The target was a glutaredoxin family protein from a Deltaproteobacteria bacterium: MMHAAPVLLYTRTGCPYCAAMRAELAARGVAVREVNLTEHPEAVAELLKVTRGRRIVPVVVGGGRIEIAPEGGSSF

The starting binder was a nanobody, numbered here sequentially rather than by an antibody scheme: QVKLEESGGGSVQAGGSLRLSCAASGHTSSISSMGWFRQVPGKEREGVARIKVGDGTAWYADSVRDRFTISQDNAKNTVYLQMNSLKLEDTAIYYCTLRILGPPGDPFSIAVWGQGTQVTVSS

Predicted structure:
């Protein structure tokens, strides 16, 4: 049973790499708060700060760490 | 601990081909994926291609799609990058990378980087 603080997972609708990352994190017992950029376009500005200008998903953020499309991603 | 052995770089004329290899050794059981980043001096590193060890799913940067092919030999923990139709803008240092999953509950992974292999494309 996991009680770690959730990480942010930035996604877009229809992104197969986002679906795969969601499944990986779930399988590893990681609590996730998903930010779907298709549904929340206002959050794109924050993504761009995190990625230093890269428009790509998925992005995992938490604990002062960032992983940008670690298994590949979808540009938008 | 994991070690990477990279090979296959060099110089080639535009339109030519090169094949990069990257072999992982050591404690390889937790490797989730392997691939390449590249870096042009003065620019940030960019991902080039990556292959998931488990199912062989490949990802490519848009700039190399249809010209580069990543493949793997799981028995040897080795990946290959076939680079065809090379262009001047493909000139860079190519770093083999691998992703090692952390323990259960850890949202992040460990990246291991090779020392880099120069690829130079001339006209």
């Amino acid at each position: 049973m996991m009680h770690a603080a959730p990480v942010l997972l930035y996604t877009r609708t229809g992104c197969p790499y986002c679906a795969a990352m969601r499944a990986e994190l779930a399988a590893r017992g990681v609590a996730v708060r998903e930010v779907n950029l298709t549904e929340h376009p206002e959050a794109v500005a924050e993504l761009l700060k995190v990625t230093r200008g890269r428009r790509i998903v998925p992005v995992v953020v938490g604990g002062g760490r960032i992983e940008i499309a670690p298994e590949g991603g979808s540009s938008f | 601990q994991v070690k990477l052995e990279e090979s296959g770089g060099g110089s080639v004329q535009a339109g030519g081909s090169l094949r990069l290899s990257c072999a992982a050794s050591g404690h390889t059981s937790s490797i989730s994926s392997m691939g390449w980043f590249r870096q042009v001096p003065g620019k940030e590193r960019e991902g080039v291609a990556r292959i998931k060890v488990g199912d062989g799913t490949a990802w490519y940067a848009d700039s190399v799609r249809d010209r580069f092919t990543i493949s793997q030999d799981n028995a040897k923990n080795t990946v290959y990058l076939q680079m065809n139709s090379l262009k001047l803008e493909d000139t860079a240092i190519y770093y083999c990378t691998l992703r090692i999953l952390g323990p259960p509950g850890d949202p992040f992974s460990i990246a291991v980087w090779g020392q880099g292999t120069q690829v130079t494309v001339s006209s």

The site on the target included helical Tyr17, Glu24 and Arg28, strand residues Val7, Val60, Arg65 and Glu67, and a loop bearing Pro70 and Glu71. It thus offered both acidic groups and nonpolar surface to the nanobody's binding loops, CDR1, CDR2 and CDR3. All structures were computer models, and all binding outcomes were predictions drawn from them. Each candidate was built from and compared with the incumbent, the best design so far.

The first candidate combined G102R, F108E and S109I in CDR3, and predicted binding was reduced. Binder Phe108 had rested against target Val7, Val60 and neighboring strand residues, Ser109 had hydrogen-bonded to target Arg65 and Glu67, and Gly102 had only grazed the target. The candidate could not be placed reliably, but putting a carboxylate against valines was a plausible liability.

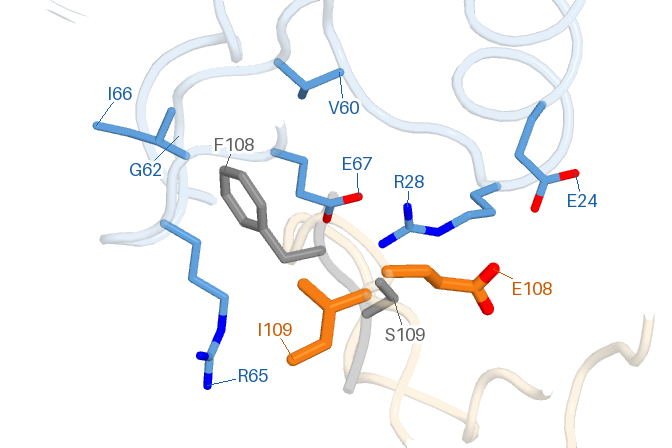
F108E and S109I beside target Arg28, Val60, Arg65 and Glu67, with old side chains gray, new ones orange and target residues blue. These views use one predicted model apiece and draw its polar contacts as dashes; the description keeps to bonds found in a majority of the models.

With S33F in CDR1 and R99W in CDR3, computed binding went down. Binder Ser33 had hydrogen-bonded to target Glu71, while Arg99 had formed salt bridges with target Glu24, Glu67 and Glu71. No dependable pose emerged, perhaps because bulky, uncharged rings suited this acidic cluster poorly.

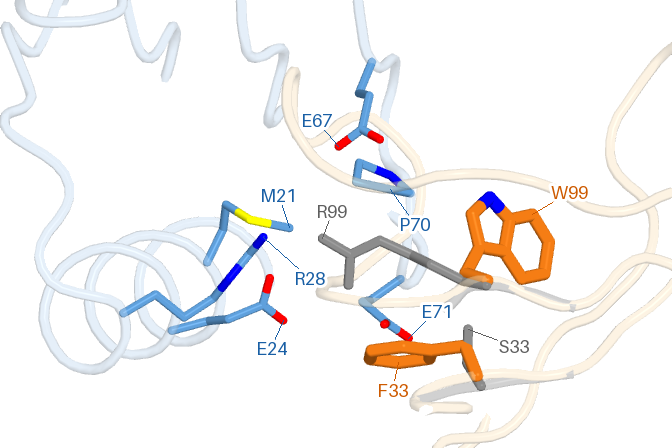
R99W and S33F, overlaid on the earlier pose, near target Glu24, Glu67 and Glu71.

The CDR3 swaps L101R, G102Q and P107V were predicted to diminish binding. Binder Leu101 had lain against target Arg28, and Pro107 against target Val7 and Val30. The new contacts were uncertain, although the added arginine may have repelled target Arg28, and losing proline may have loosened the loop.

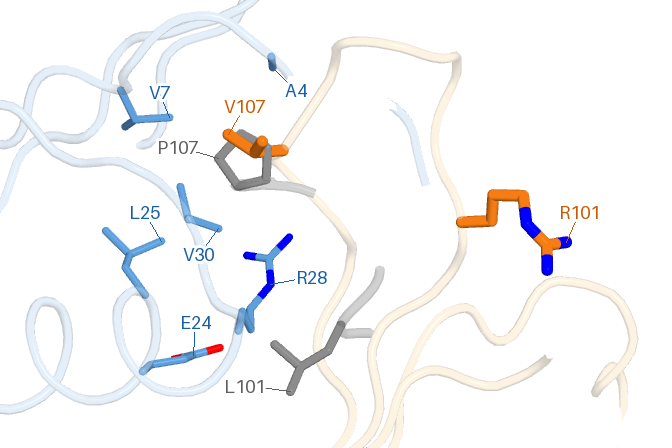
P107V and L101R with target Val7, Arg28 and Val30.

Pairing S33N with R99F had a negative predicted effect. Asparagine could in principle have kept serine's hydrogen bond to target Glu71, but phenylalanine could not have kept arginine's salt bridges. Without a trustworthy model, lost charge pairing remained only a likely explanation.

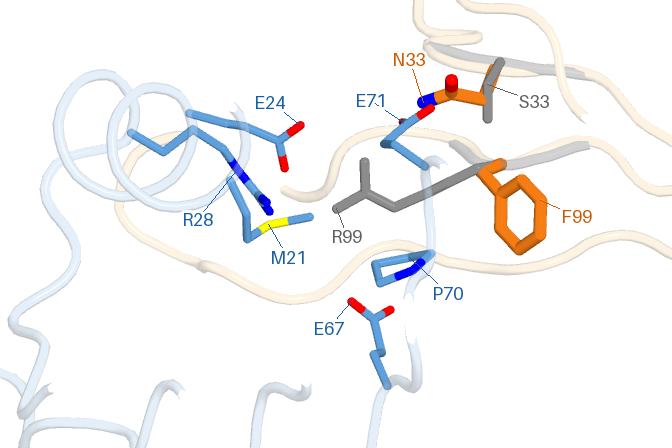
R99F and S33N, superimposed on the earlier pose, by target Glu24, Glu67 and Glu71.

A candidate carrying S33W, A58I and R99K was predicted to bind more weakly. Binder Ala58, in CDR2, had made no lasting contact. Lysine preserved the charge that had faced the target's glutamates, yet no convincing complex formed. Its different hydrogen-bonding geometry, or tryptophan's bulk near target Glu71, could have been responsible.

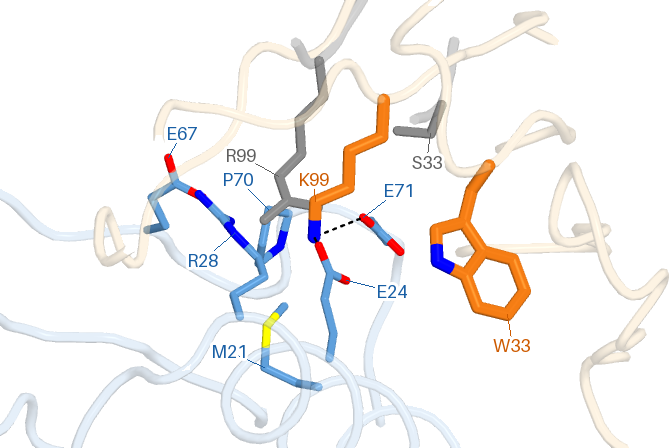
R99K and S33W with target Glu24, Glu67, Pro70 and Glu71.

After L101V and P104L in CDR3, predicted binding was reduced. Binder Leu101 had leaned on target Arg28, which Pro104 only brushed. The new arrangement was unresolved; valine's shorter reach or a more flexible loop might have mattered.

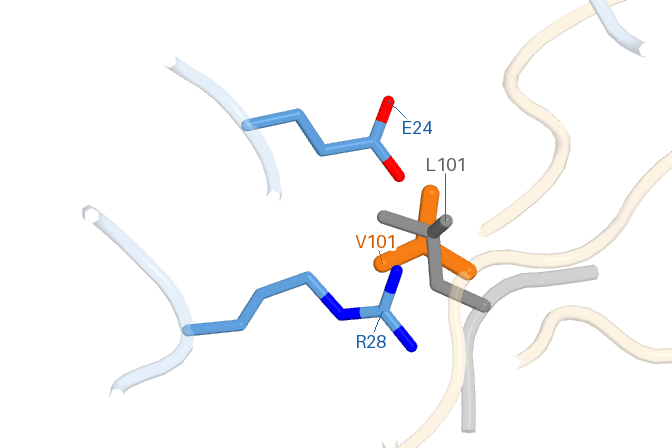
L101V near target Glu24 and Arg28.

With W59V in CDR2 and S109N in CDR3, predicted binding was improved, and this candidate replaced the starting design as incumbent. Binder Trp59 had covered target Tyr17, Gly72 and Gly73, whereas the smaller Val59 settled against target Pro16 and Tyr17. Binder Asn109 hydrogen-bonded to target Arg28 instead of Arg65 and Glu67.

The whole pose shifted. In the binder's framework, Glu44 met target Arg54, and Ala61 gained a backbone hydrogen bond with target Tyr17, while binder Arg99 lost its salt bridges to target Glu24 and Glu71. The new seating apparently outweighed those losses, though neither swap could be credited alone.

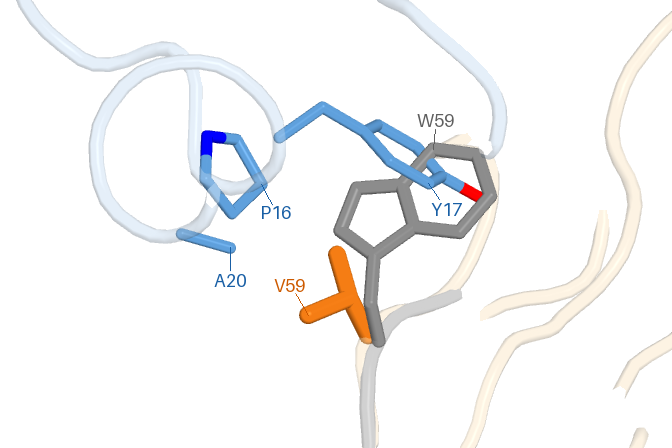
W59V, with the old binder overlaid on the new pose, beside target Pro16, Tyr17 and Ala20.

Introducing R99M and N109E sent computed binding sharply down. Binder Arg99 had still formed a salt bridge with target Glu67, which methionine could not supply. Glutamate might have paired with target Arg28, as Asn109 had, but no reliable pose supported this. Making the loop more negative near the target's glutamates was probably unfavorable.

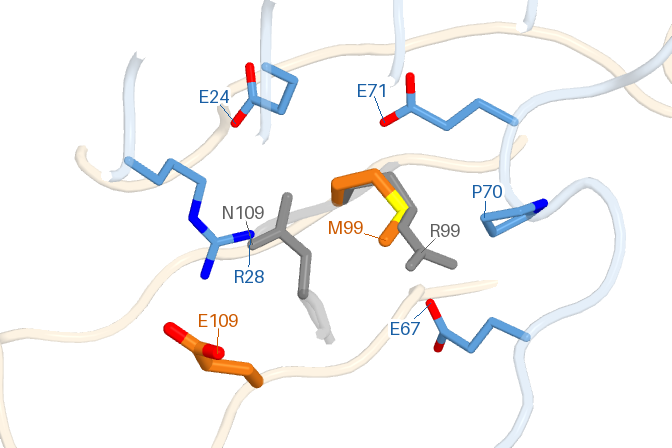
N109E and R99M, placed on the earlier pose, near target Glu24, Arg28 and Glu67.

Together, K52A in CDR2 and G105N and D106S in CDR3 were predicted to boost binding greatly, and all were carried into a new incumbent. Binder Ala52 gave up lysine's salt bridge with target Glu24, and Asn105 lost glycine's backbone hydrogen bond with target Arg28. Binder Ser106 kept aspartate's backbone bond to that arginine, while Leu101 lost contact with it. These contacts did not explain the gain.

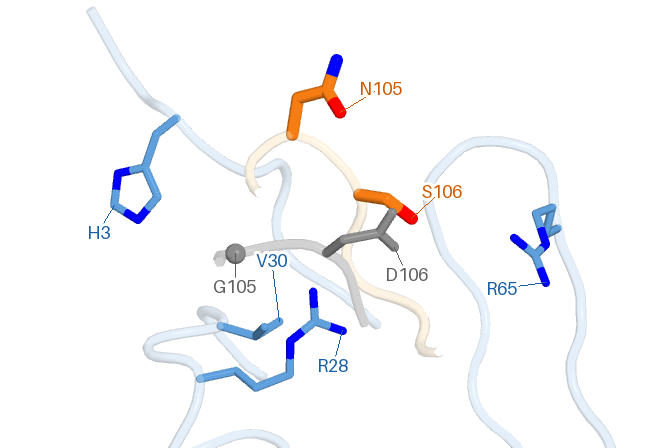
D106S and G105N with target His3, Arg28, Val30 and Arg65.

For P103H and N109R in CDR3, the predicted effect was positive, making this the incumbent. Binder His103 lost proline's backbone hydrogen bond to target Arg28. Where Asn109 had hydrogen-bonded to that residue, binder Arg109 lay along it and formed salt bridges with target Glu24 and Glu71, which plausibly outweighed the nearby like charge. Elsewhere, binder Arg50 gained contact with target Tyr17, and Arg99 exchanged its bridge to target Glu67 for a hydrogen bond to the backbone of target Pro70.

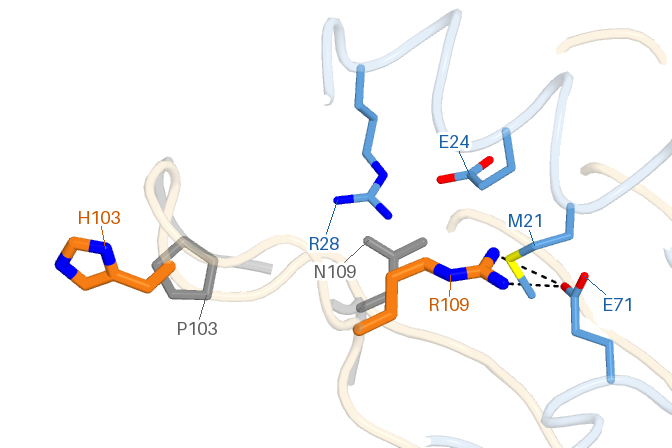
N109R and P103H among target Met21, Glu24, Arg28 and Glu71.

The combination P107G, F108M and R109Y was predicted to bind far more weakly. Binder Pro107 and Phe108 had covered the target's valine-rich patch, and Arg109 had engaged its glutamates. No credible pose resulted, possibly because loop rigidity, aromatic packing on that patch and positive charge were removed together.

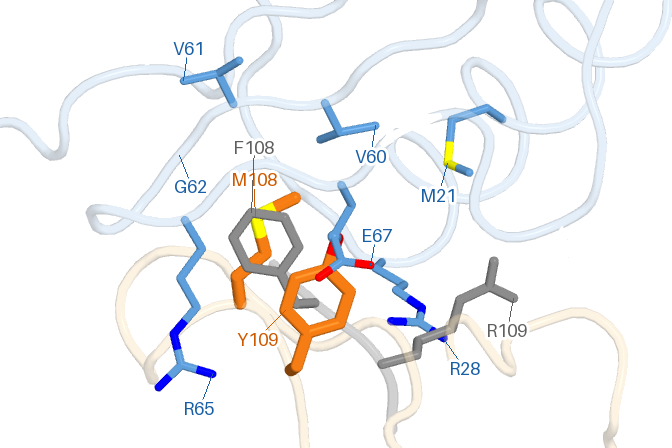
F108M and R109Y with target Arg28, Val60, Arg65 and Glu67.

R50I, R99Y and P107F had a strongly negative predicted effect. In CDR2, binder Arg50 had touched target Tyr17 and formed a salt bridge with target Glu71, while Arg99 had bonded to the adjacent backbone. The replacements could not be positioned with confidence. Losing those polar contacts, or crowding target Val7 with phenylalanine, may have been costly.

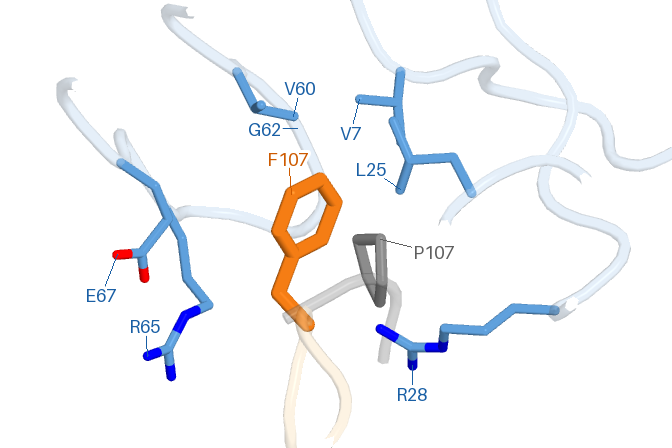
P107F near target Val7, Leu25, Arg28 and Val60.

When V59W and N105A were introduced, predicted binding was greatly reduced. Binder Val59 had fitted against target Pro16 and Tyr17, whereas Asn105 had scarcely reached target Met2. No firm pose was found, but the result was consistent with the shifted interface preferring valine to the original tryptophan.

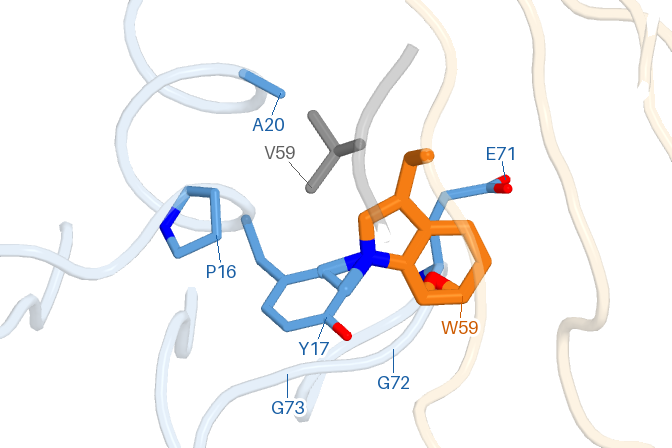
V59W beside target Pro16, Tyr17, Gly72 and Gly73.

Computed binding went down steeply with S33D, N105P and R109S. Aspartate put a negative charge where binder Ser33 had hydrogen-bonded to target Glu71, and serine removed Arg109's salt bridges. The geometry was uncertain, so charge repulsion was only an inference; proline might also have distorted CDR3.

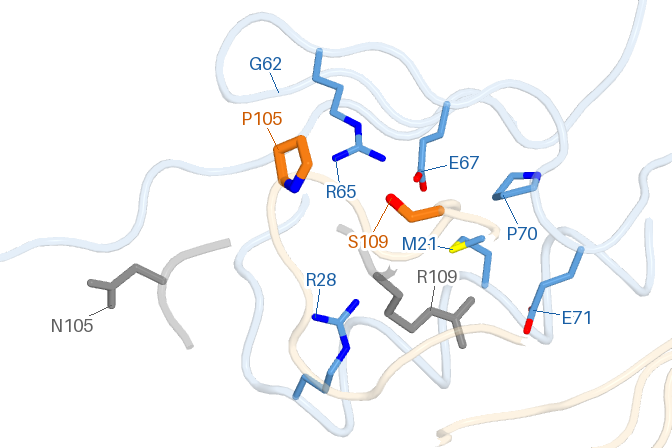
R109S and N105P, overlaid on the earlier pose, with target Arg28, Glu67 and Glu71.

The swaps S33D, R50M and R99K were predicted to diminish binding severely. All the replaced binder residues had engaged target Pro70 or Glu71. The candidate had no well-defined placement, plausibly because it added an acid near that glutamate while removing a salt-bridge partner.

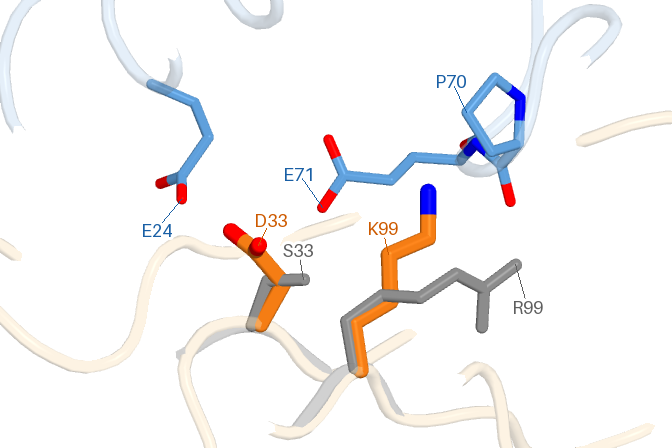
R99K and S33D, set on the earlier pose, near target Glu24, Pro70 and Glu71.

A candidate with V59W and R109S was predicted to bind much more weakly. It restored the starting residues at these positions, giving up valine's fit against target Pro16 and Tyr17 and arginine's bridges to target Glu24 and Glu71. Either loss could have contributed, and no reliable complex was available to distinguish them.

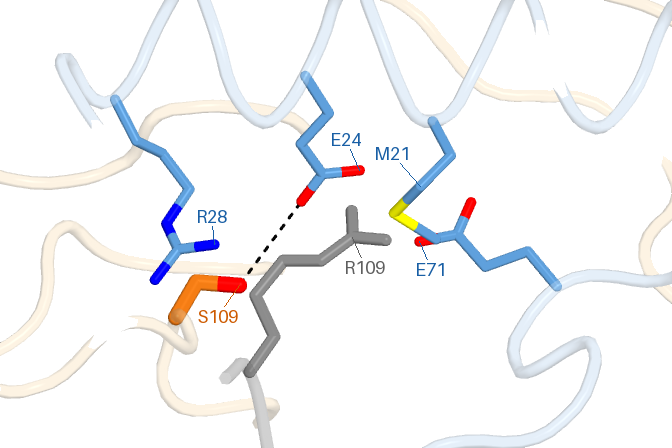
R109S with target Met21, Glu24, Arg28 and Glu71.

The best design overall carried K52A, W59V, P103H, G105N, D106S and S109R. It had a confidently modeled interface and was predicted to bind far more tightly than the start.

Its sequence was: QVKLEESGGGSVQAGGSLRLSCAASGHTSSISSMGWFRQVPGKEREGVARIAVGDGTAVYADSVRDRFTISQDNAKNTVYLQMNSLKLEDTAIYYCTLRILGHPNSPFRIAVWGQGTQVTVSS

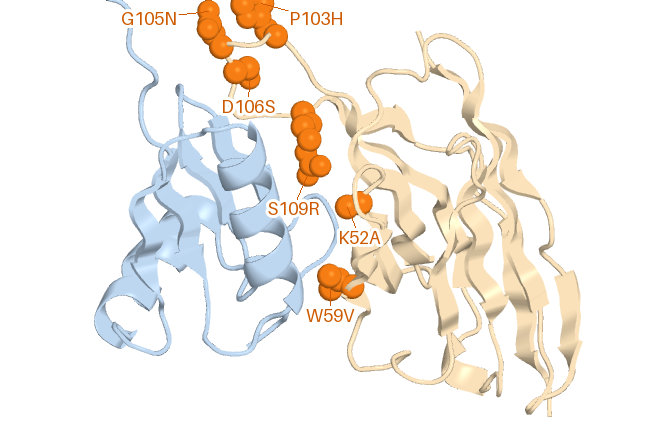
The final complex, with the target pale blue, the binder pale orange and side chains that differ from the start as orange spheres.

The predictions favored a binder that met the target's acidic region with positive charges and hydrogen-bond donors: Arg109 for target Glu24 and Glu71, Arg50 and a small Ser33 for target Glu71, and Arg99 for the backbone of target Pro70. They also favored well-fitted nonpolar side chains: Pro107 and Phe108 on the target's valine-rich patch, Leu101 along target Arg28, compact Val59 against target Pro16 and Tyr17, and framework Phe37 over the target's Pro70 loop.

They disfavored candidates that replaced the interface arginines, even with lysine at binder position 99, introduced acids at 33, 108 or 109, replaced Pro107 or Phe108, or returned tryptophan to 59. Because swaps were always made in groups, these preferences were better supported as a pattern than as rules for single residues.